Substitutions in a nanobody directed at a Methanocella conradii RNA-binding protein

The starting design was a 126-residue nanobody (VHH), modeled against strands of an RNA-binding protein from Methanocella conradii. The target sequence may represent only one domain of that protein.

Target: MCELAVFINENGTSRRVARSIVRAEAGGGCTSLLGSGGTVIKIEGAIIVRLDVIENELMLEMLNKSKP

Starting design: QVQLVESGGGLVQAGGSLRLSCAVSGRTFSTALFGWFRQAPGKEREFVATILVRYNITLYADSVKGRFTISRDTAKNMVFLQMNSLKIEDTALYYCAVRNDDGPEIDDDPSSFGYWGQGTQVTVSS

Here is the predicted structure of the unmutated complex.
């Protein structure tokens, strides 16, 4: 079973924010992650920017926090 | 001295709502991982929800997802738990806790949390 490590890339710096992830869904300005143990992680304002199946890594970026 | 003070508990009918608050002092708020945990009589303390403040990353126990929402107010150094559609099984003493380290990874393991409040009671009646 391939389980993903999830990173947020912010200004060239990547930080691992979750591991053991088996599902990721993006929509409505939010990314949801399902852990292999059934836990649900929600990240508002995050988009999926890269999936690397060789390294089992999912890269997210935070949306620009500027608003009108 | 890290201090966590919970409030907002009480008696509520099944199907009702409550909002718990946790006031936090004595440490940096913006890099913290906070959590709500609960303990019913005769049971082990269980994870409810955690929040990594920096990215607003939230993690929920399966038993509360869709009903409970953890949130934060960085201006007031507060963490909240909005509890909707309450069930009798939600009756417990609810604790606010914070992880001692500033790592960026979300976590639900109570052993990672070094500071705990004294708890606020939530009682759900039929």
């Amino acid at each position: 079973m391939c389980e993903l490590a999830v990173f947020i890339n912010e200004n060239g710096t990547s930080r691992r924010v979750a591991r053991s992830i088996v599902r990721a869904e993006a929509g409505g300005g939010c990314t949801s992650l399902l852990g292999s143990g059934g836990t649900v992680i929600k990240i508002e304002g995050a988009i999926i920017v890269r999936l690397d199946v060789i390294e089992n890594e999912l890269m997210l970026e935070m949306l620009n926090k500027s608003k009108p | 001295q890290v201090q966590l003070v919970e409030s907002g508990g009480g008696l509520v009918q099944a199907g009702g709502s409550l909002r718990l608050s946790c006031a936090v002092s004595g440490r940096t708020f913006s890099t913290a991982l906070f959590g709500w945990f609960r303990q019913a009589p005769g049971k082990e303390r269980e994870f409810v929800a955690t929040i990594l403040v920096r990215y607003n990353i939230t993690l929920y126990a399966d038993s509360v997802k869709g009903r409970f929402t953890i949130s934060r107010d960085t201006a007031k150094n507060m963490v909240f738990l909005q509890m909707n559609s309450l069930k009798i099984e939600d009756t417990a003493l609810y604790y606010c806790a914070v992880r001692n380290d500033d790592g960026p990874e979300i976590d639900d393991d109570p052993s990672s949390f070094g500071y705990w409040g004294q708890g606020t009671q939530v009682t759900v009646s039929s």

Residues are numbered sequentially along each chain, not by an antibody scheme. All structures and outcomes here were computed, and none came from experiment.

The binder's CDR2 and adjoining framework lay along one target strand, with backbone hydrogen bonds from binder T58 to target K42 and from binder Y60 to target V40. Binder Y55 and I57 covered a nonpolar patch formed by target I8, V17, I43 and M62. CDR3 met another strand, where binder I106 paired with the backbone of target V17 and binder E105 faced target R16 and R19. Each step changed the binder and was compared with the parent, the best design up to that point.

Step 1 was V53T+G103N+P104T. V53 in CDR2 and G103 in CDR3 had no steady target contact, while P104 in CDR3 rested against target R15. The modeled complex suggested that the combination tightened binding, and it became the parent. T104 kept the R15 contact and added a hydrogen bond to the backbone of target R16, whereas T53 and N103 stayed clear of the target. Because the substitutions came together, the gain could not be assigned to any one.

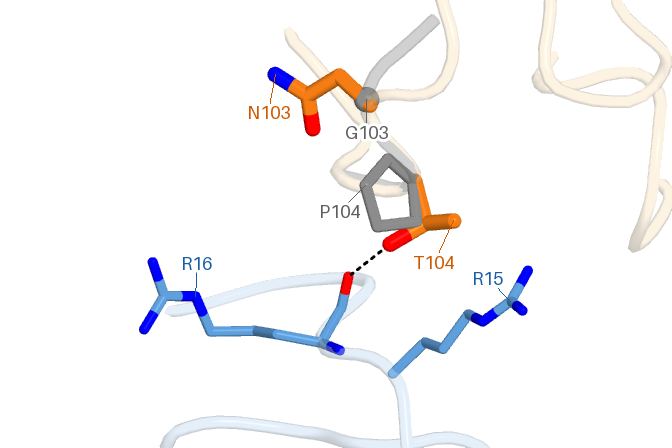
P104T and G103N near target R15 and R16, with old side chains in gray, new ones in orange and target residues in blue. Only one of the repeated predictions is pictured each time, with dashes for its possible hydrogen bonds; the discussion ignores those that don't recur across predictions.

Step 2 was T104I, replacing the threonine that touched target R15 and hydrogen-bonded to the R16 backbone. It was predicted to leave affinity about the same, and the parent was kept. Isoleucine lacked the hydrogen bond but lay against target R15, R16 and V17. Nearby, binder Y55 traded contact with target V17 for packing on E10. The wider nonpolar contact may have offset the lost bond.

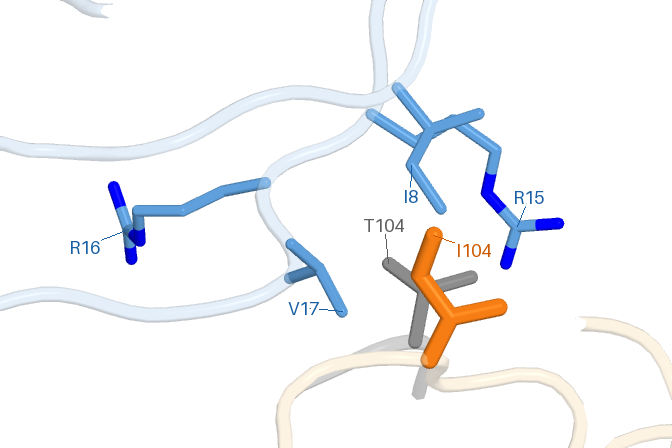
T104I with target I8, R15, R16 and V17.

Step 3 was E105G in CDR3. The glutamate formed salt bridges with target R16 and R19 and packed against V17 and R19. Per the model, binding weakened, so E105 stayed. Glycine only grazed target R16, V17 and A18. The likely cost was the loss of a negative charge between the arginines, perhaps compounded by a more flexible loop.

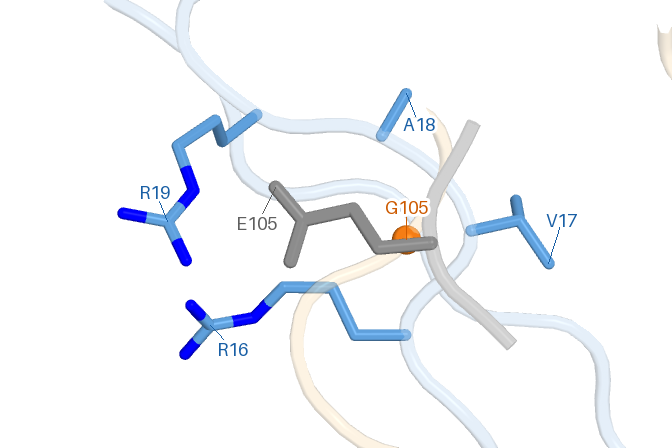
E105G with target R16, V17, A18 and R19.

Step 4 was Y55G in CDR2, where the tyrosine sat against target I8, V17 and M62 and hydrogen-bonded to E10. This produced far looser predicted binding and was dropped. Glycine made only faint contact with target I43, E44 and M62. Removing the side chain probably left the nonpolar patch uncovered.

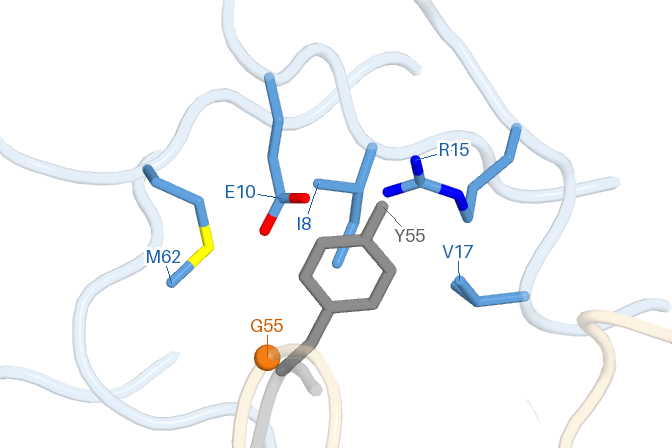
Y55G with target I8, E10, R15, V17 and M62.

Step 5 was T104R, again at the threonine beside target R15 and the R16 backbone. Binding was computed to be weaker, and the parent stood. The arginine gained a salt bridge with target E10, but it lost the hydrogen bond to R16 and placed its positive charge against target R15. Repulsion there may have outweighed the new ion pair, even though binder R54 no longer sat close to R15.

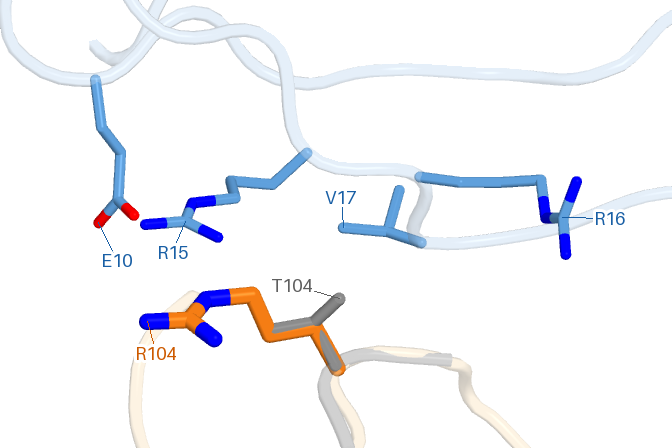
T104R with target E10, R15, R16 and V17.

Step 6 was R54Q in CDR2. The arginine formed a salt bridge with target E10 while lying near the like charge of target R15. The modeled complex suggested no real change in binding, and R54 was retained. Glutamine hardly reached E10. An attraction and a repulsion had disappeared together and may have roughly canceled.

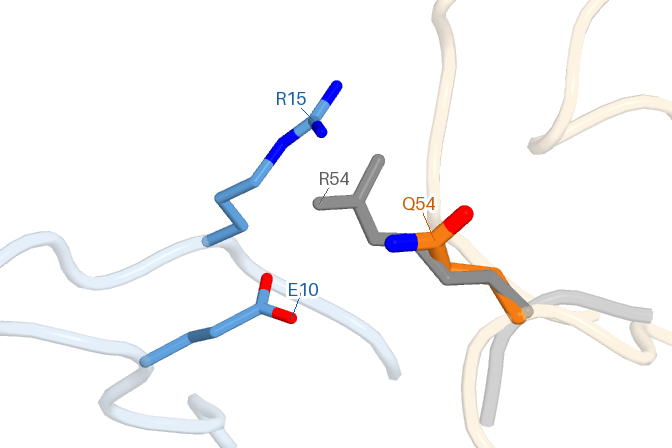
R54Q with target E10 and R15.

Step 7 was Y55R, replacing the ring that covered target I8, V17 and M62 and the hydroxyl that bonded to E10. It was predicted to reduce affinity sharply and was not carried forward. The variant could not be placed on the target with confidence, so its contacts were unknown. A charged side chain was plausibly a poor match for the nonpolar patch, especially with target R15 nearby.

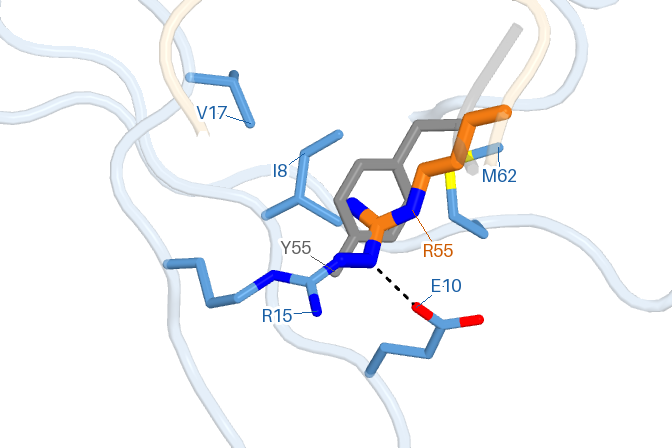
Y55R with target I8, E10, R15, V17 and M62.

Step 8 was L59T in CDR2, where the leucine leaned on target T39 and I41. Per the model, binding strengthened, and this design became the parent. Threonine kept the I41 contact, while binder framework residue F47 came to rest on T39. Binder Y55 also gained packing on target E10, and binder E105 a backbone hydrogen bond with target R16. Threonine is beta-branched and favors extended backbones, so it may have suited this strand-paired segment and let its neighbors settle.

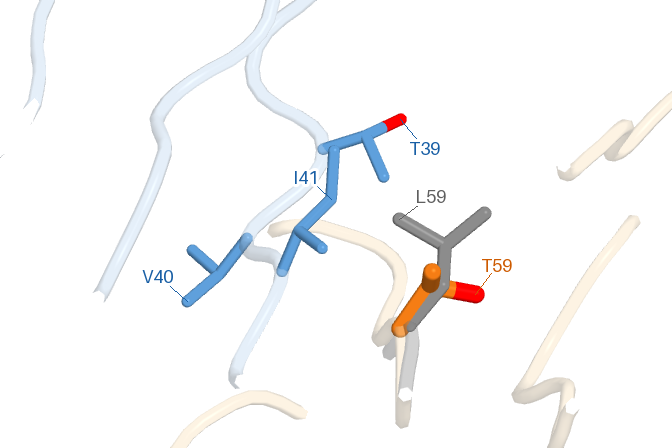
L59T with target T39, V40 and I41.

Step 9 was T104P, which exchanged the threonine contacting target R15 and the R16 backbone for the original proline. It produced tighter predicted binding and became the parent, with T53, N103 and T59 still in place. Proline touched only R15, and binder E105 lost its backbone bond with R16. However, binder D102 gained a salt bridge and a backbone hydrogen bond with target R15, and binder N56 packed against target E44. The rigid ring may have shaped CDR3 so that D102 could reach R15. The result also cast doubt on T104 as the source of the gain in step 1.

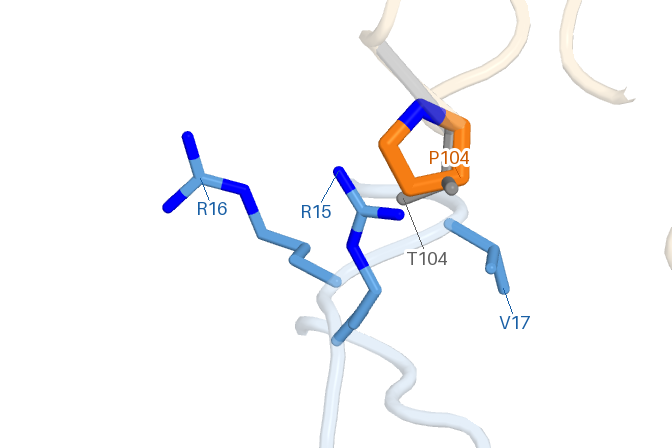
T104P with target R15, R16 and V17.

Step 10 was T58S in CDR2, at the residue whose backbone paired with target K42. Computed binding was essentially unaltered, and the parent was kept. Serine made the same pairing. Since the contact ran through the main chain, threonine's methyl group apparently mattered little.

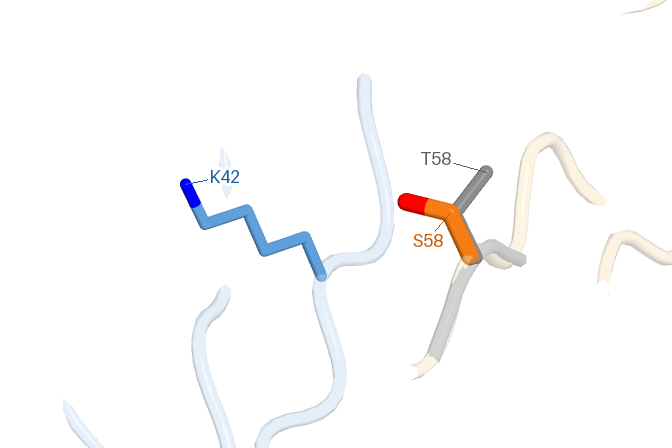
T58S with target K42.

Step 11 was R54H, at the arginine bridged to target E10 and close to target R15. The modeled complex suggested looser binding, so R54 stayed. Histidine hydrogen-bonded to E10 in place of the salt bridge. Despite some added packing elsewhere, binder N56 lost its backbone bond and packing with target E44, and binder D102 lost its backbone bond to R15. Glutamine had been tolerated in an earlier parent, so the ring's effect on neighboring contacts seemed a likelier cause than the missing charge alone.

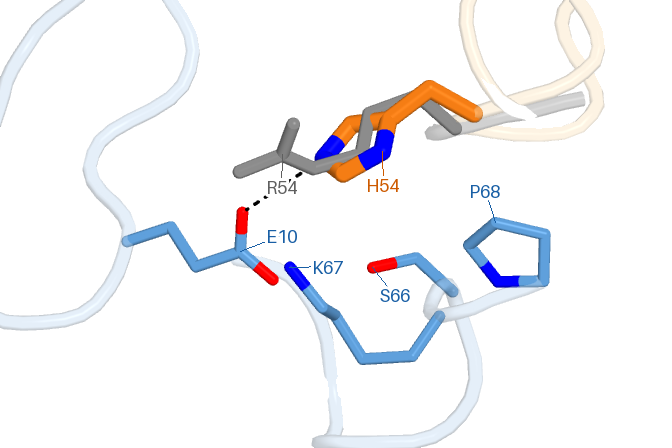
R54H with target E10, S66, K67 and P68.

Step 12 was I57Y in CDR2, where the isoleucine nestled against target V17 and I43. It was predicted to reduce affinity greatly and was set aside. Tyrosine contacted target I41 and I43 but no longer V17, which binder P104 now touched. The long ring, with its polar tip, probably fitted poorly in a space suited to a compact aliphatic group.

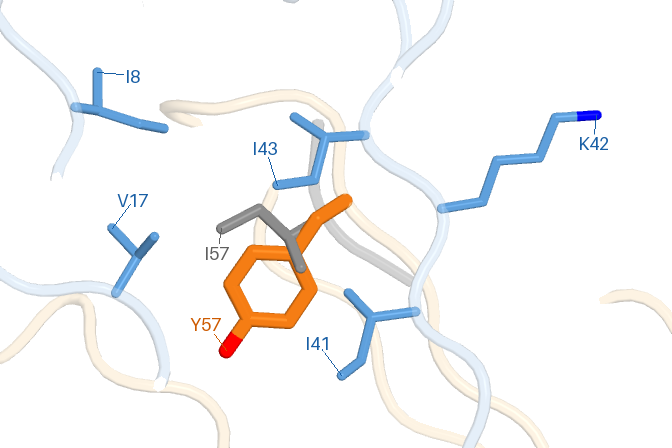
I57Y with target I8, V17, I41, K42 and I43.

Step 13 was I106F in CDR3. The isoleucine paired with the backbone of target V17 and packed against A18 and I41. Per the model, binding stayed about level, and the parent stood. Phenylalanine preserved the pairing and the I41 contact but reached target T39 instead of A18. Binder D108 lost its hydrogen bond to T39, while binder D62 and P104 picked up contacts with target G38 and V17, respectively. The site seemed roomy enough for a ring, with gains and losses balancing.

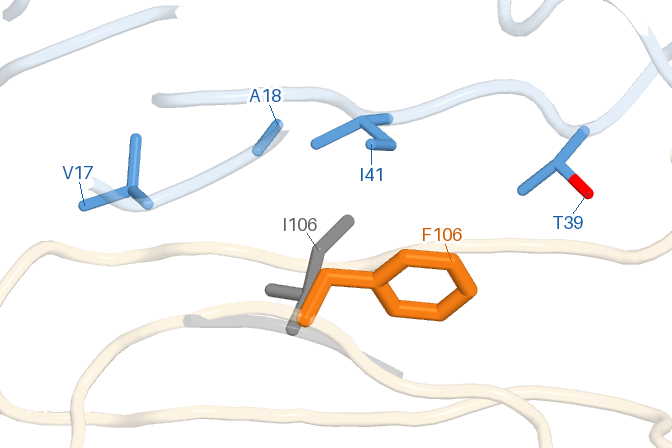
I106F with target V17, A18, T39 and I41.

Step 14 was T59M, replacing the threonine that rested on target I41. It produced roughly equivalent predicted binding, and T59 was retained. Methionine spanned target T39 and I41, as leucine had, while binder I106 lost contact with I41 and binder D108 lost its bond to T39. It may simply have taken over surface from its neighbors. Neither small size nor beta-branching was evidently required here, and the contacts did not fully explain why leucine had fared worse than threonine.

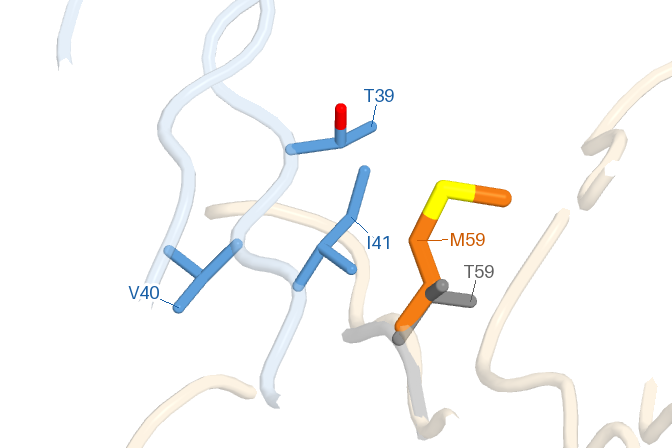
T59M with target T39, V40 and I41.

Step 15 was I106V, shortening the residue that paired with target V17 and touched A18 and I41. Binding was computed to be about the same, and the parent was kept. Valine held the backbone bond and the A18 contact but fell short of I41. Taken with phenylalanine, this suggested that the backbone pairing mattered more than the exact size of the nonpolar side chain.

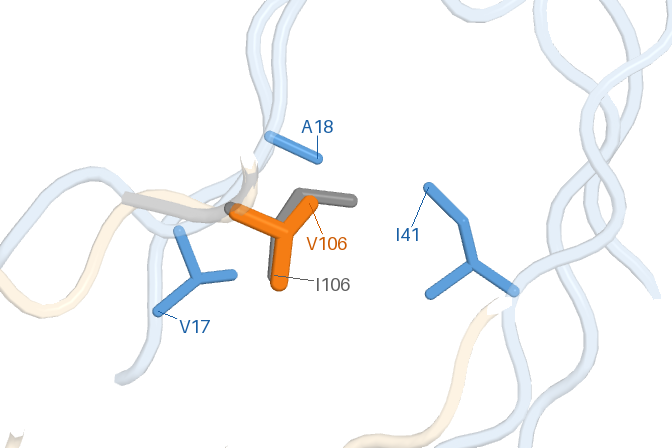
I106V with target V17, A18 and I41.

Step 16 was N56D in CDR2. The asparagine lay against target E44 and shared a backbone hydrogen bond with it. The modeled complex suggested little change in binding, and N56 stayed. Aspartate left E44, possibly through charge repulsion, and only brushed target K42. Binder D102 also lost its salt bridge and backbone bond with target R15. The contacts did not explain why these losses cost so little, which weakened the explanations based on them in steps 9 and 11.

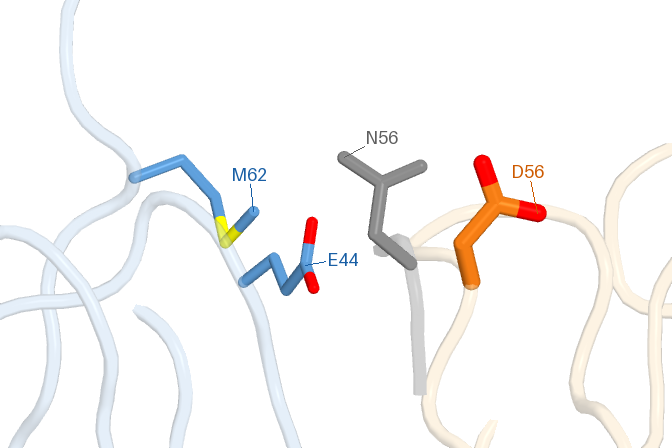
N56D with target E44 and M62.

Step 17 was T53V+Y55W+T58S, all in CDR2. T53 had no steady target contact, Y55 packed against target I8, E10, V17 and M62, and T58 paired with the K42 backbone. The combination was predicted to reduce affinity and was not kept. Tryptophan retained the tyrosine's contacts, reached target R15 and hydrogen-bonded to E10. V53 stayed off the target, and S58 kept its pairing. Binder N56, however, lost its hold on target E44, and binder D102 its backbone bond to R15. T58S alone had been neutral, which pointed toward the bulkier ring or the change at position 53, but the two could not be separated.

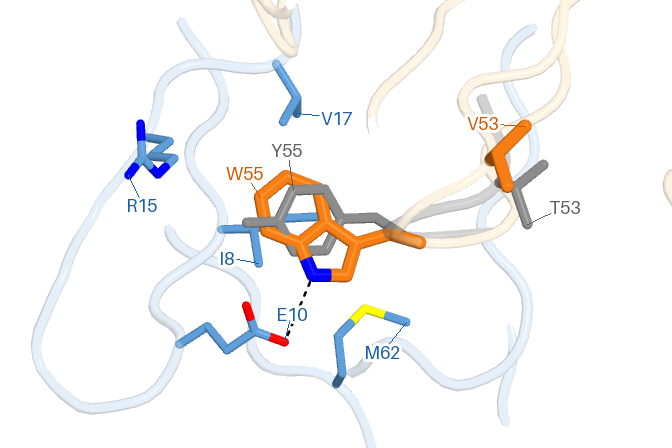
Y55W and T53V with target I8, E10, R15, V17 and M62.

Step 18 was Y55L, at the tyrosine spread across target I8, E10, V17 and M62. Per the model, binding moved neither clearly up nor down, and the parent stood. Leucine packed only against I8, and binder R54 was no longer close to target R15. Set against glycine and arginine, this suggested that a sizable nonpolar group was the main need here and that an aromatic ring was optional.

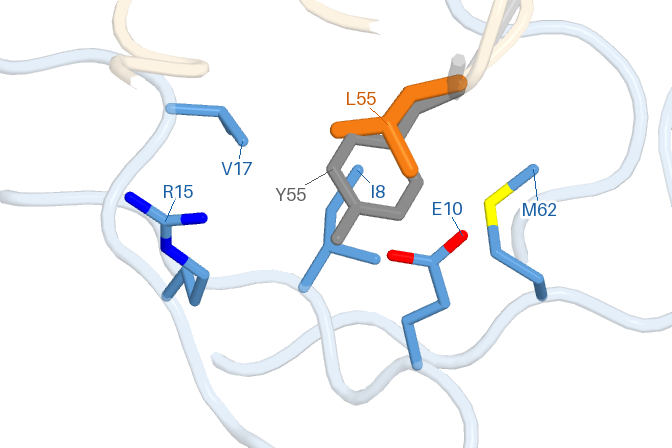
Y55L with target I8, E10, R15, V17 and M62.

Step 19 was E105G again, now in the parent carrying T59 and P104. Here the glutamate formed salt bridges with target R16 and R19 and lay against R16 and V17. The substitution produced far looser predicted binding and was dropped. Glycine scarcely met R16 and V17. Binder F47 lost contact with target T39 and binder N56 with target E44, and new packing by binder L52, T59 and I106 did not compensate. A loss in both parents supported the view that this glutamate anchored CDR3.

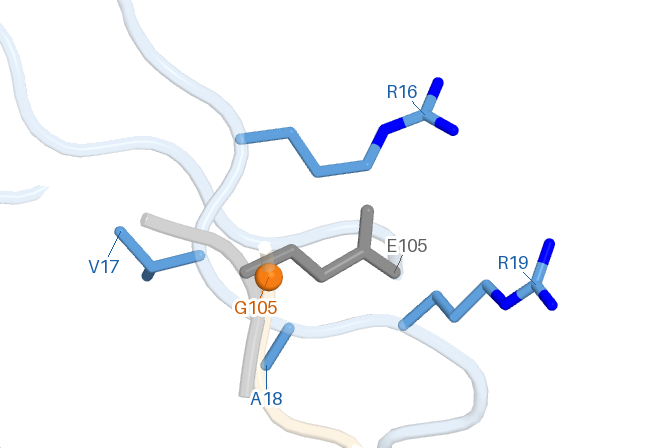
E105G with target R16, V17, A18 and R19.

The best design overall came from step 9. It differed from the start by V53T+L59T+G103N, with P104 restored. It was predicted to bind far better than the starting design, and its interface was modeled with confidence.

Final design: QVQLVESGGGLVQAGGSLRLSCAVSGRTFSTALFGWFRQAPGKEREFVATILTRYNITTYADSVKGRFTISRDTAKNMVFLQMNSLKIEDTALYYCAVRNDDNPEIDDDPSSFGYWGQGTQVTVSS

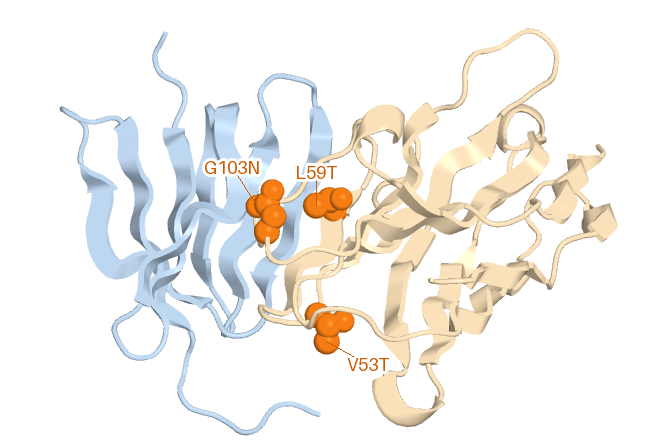
The whole final complex, with the target in pale blue, the binder in pale orange and the side chains that differ from the start as orange spheres.

Overall, the predictions favored a binder that paired its backbone with the target's strands, through binder T58 and Y60 at target K42 and V40 and binder I106 at target V17. The nonpolar patch around target I8, V17, I43 and M62 called for a sizable hydrophobic residue at binder position 55, tyrosine or leucine, and a compact one, isoleucine, at 57. Target R16 and R19 called for glutamate at binder 105. Beside target R15, proline did best at binder 104, and next to target I41, threonine or methionine suited binder 59. T53 and N103 were worth keeping as a pair, although neither held a steady target contact and their separate effects were unknown.

There was latitude at binder positions 54 (arginine or glutamine), 56 (asparagine or aspartate), 58 (threonine or serine) and 106 (isoleucine, valine or phenylalanine). The predictions most strongly disfavored glycine or arginine at 55, tyrosine at 57 and glycine at 105. They also went against arginine at 104, histidine at 54, and tryptophan at 55 when combined with V53 and S58.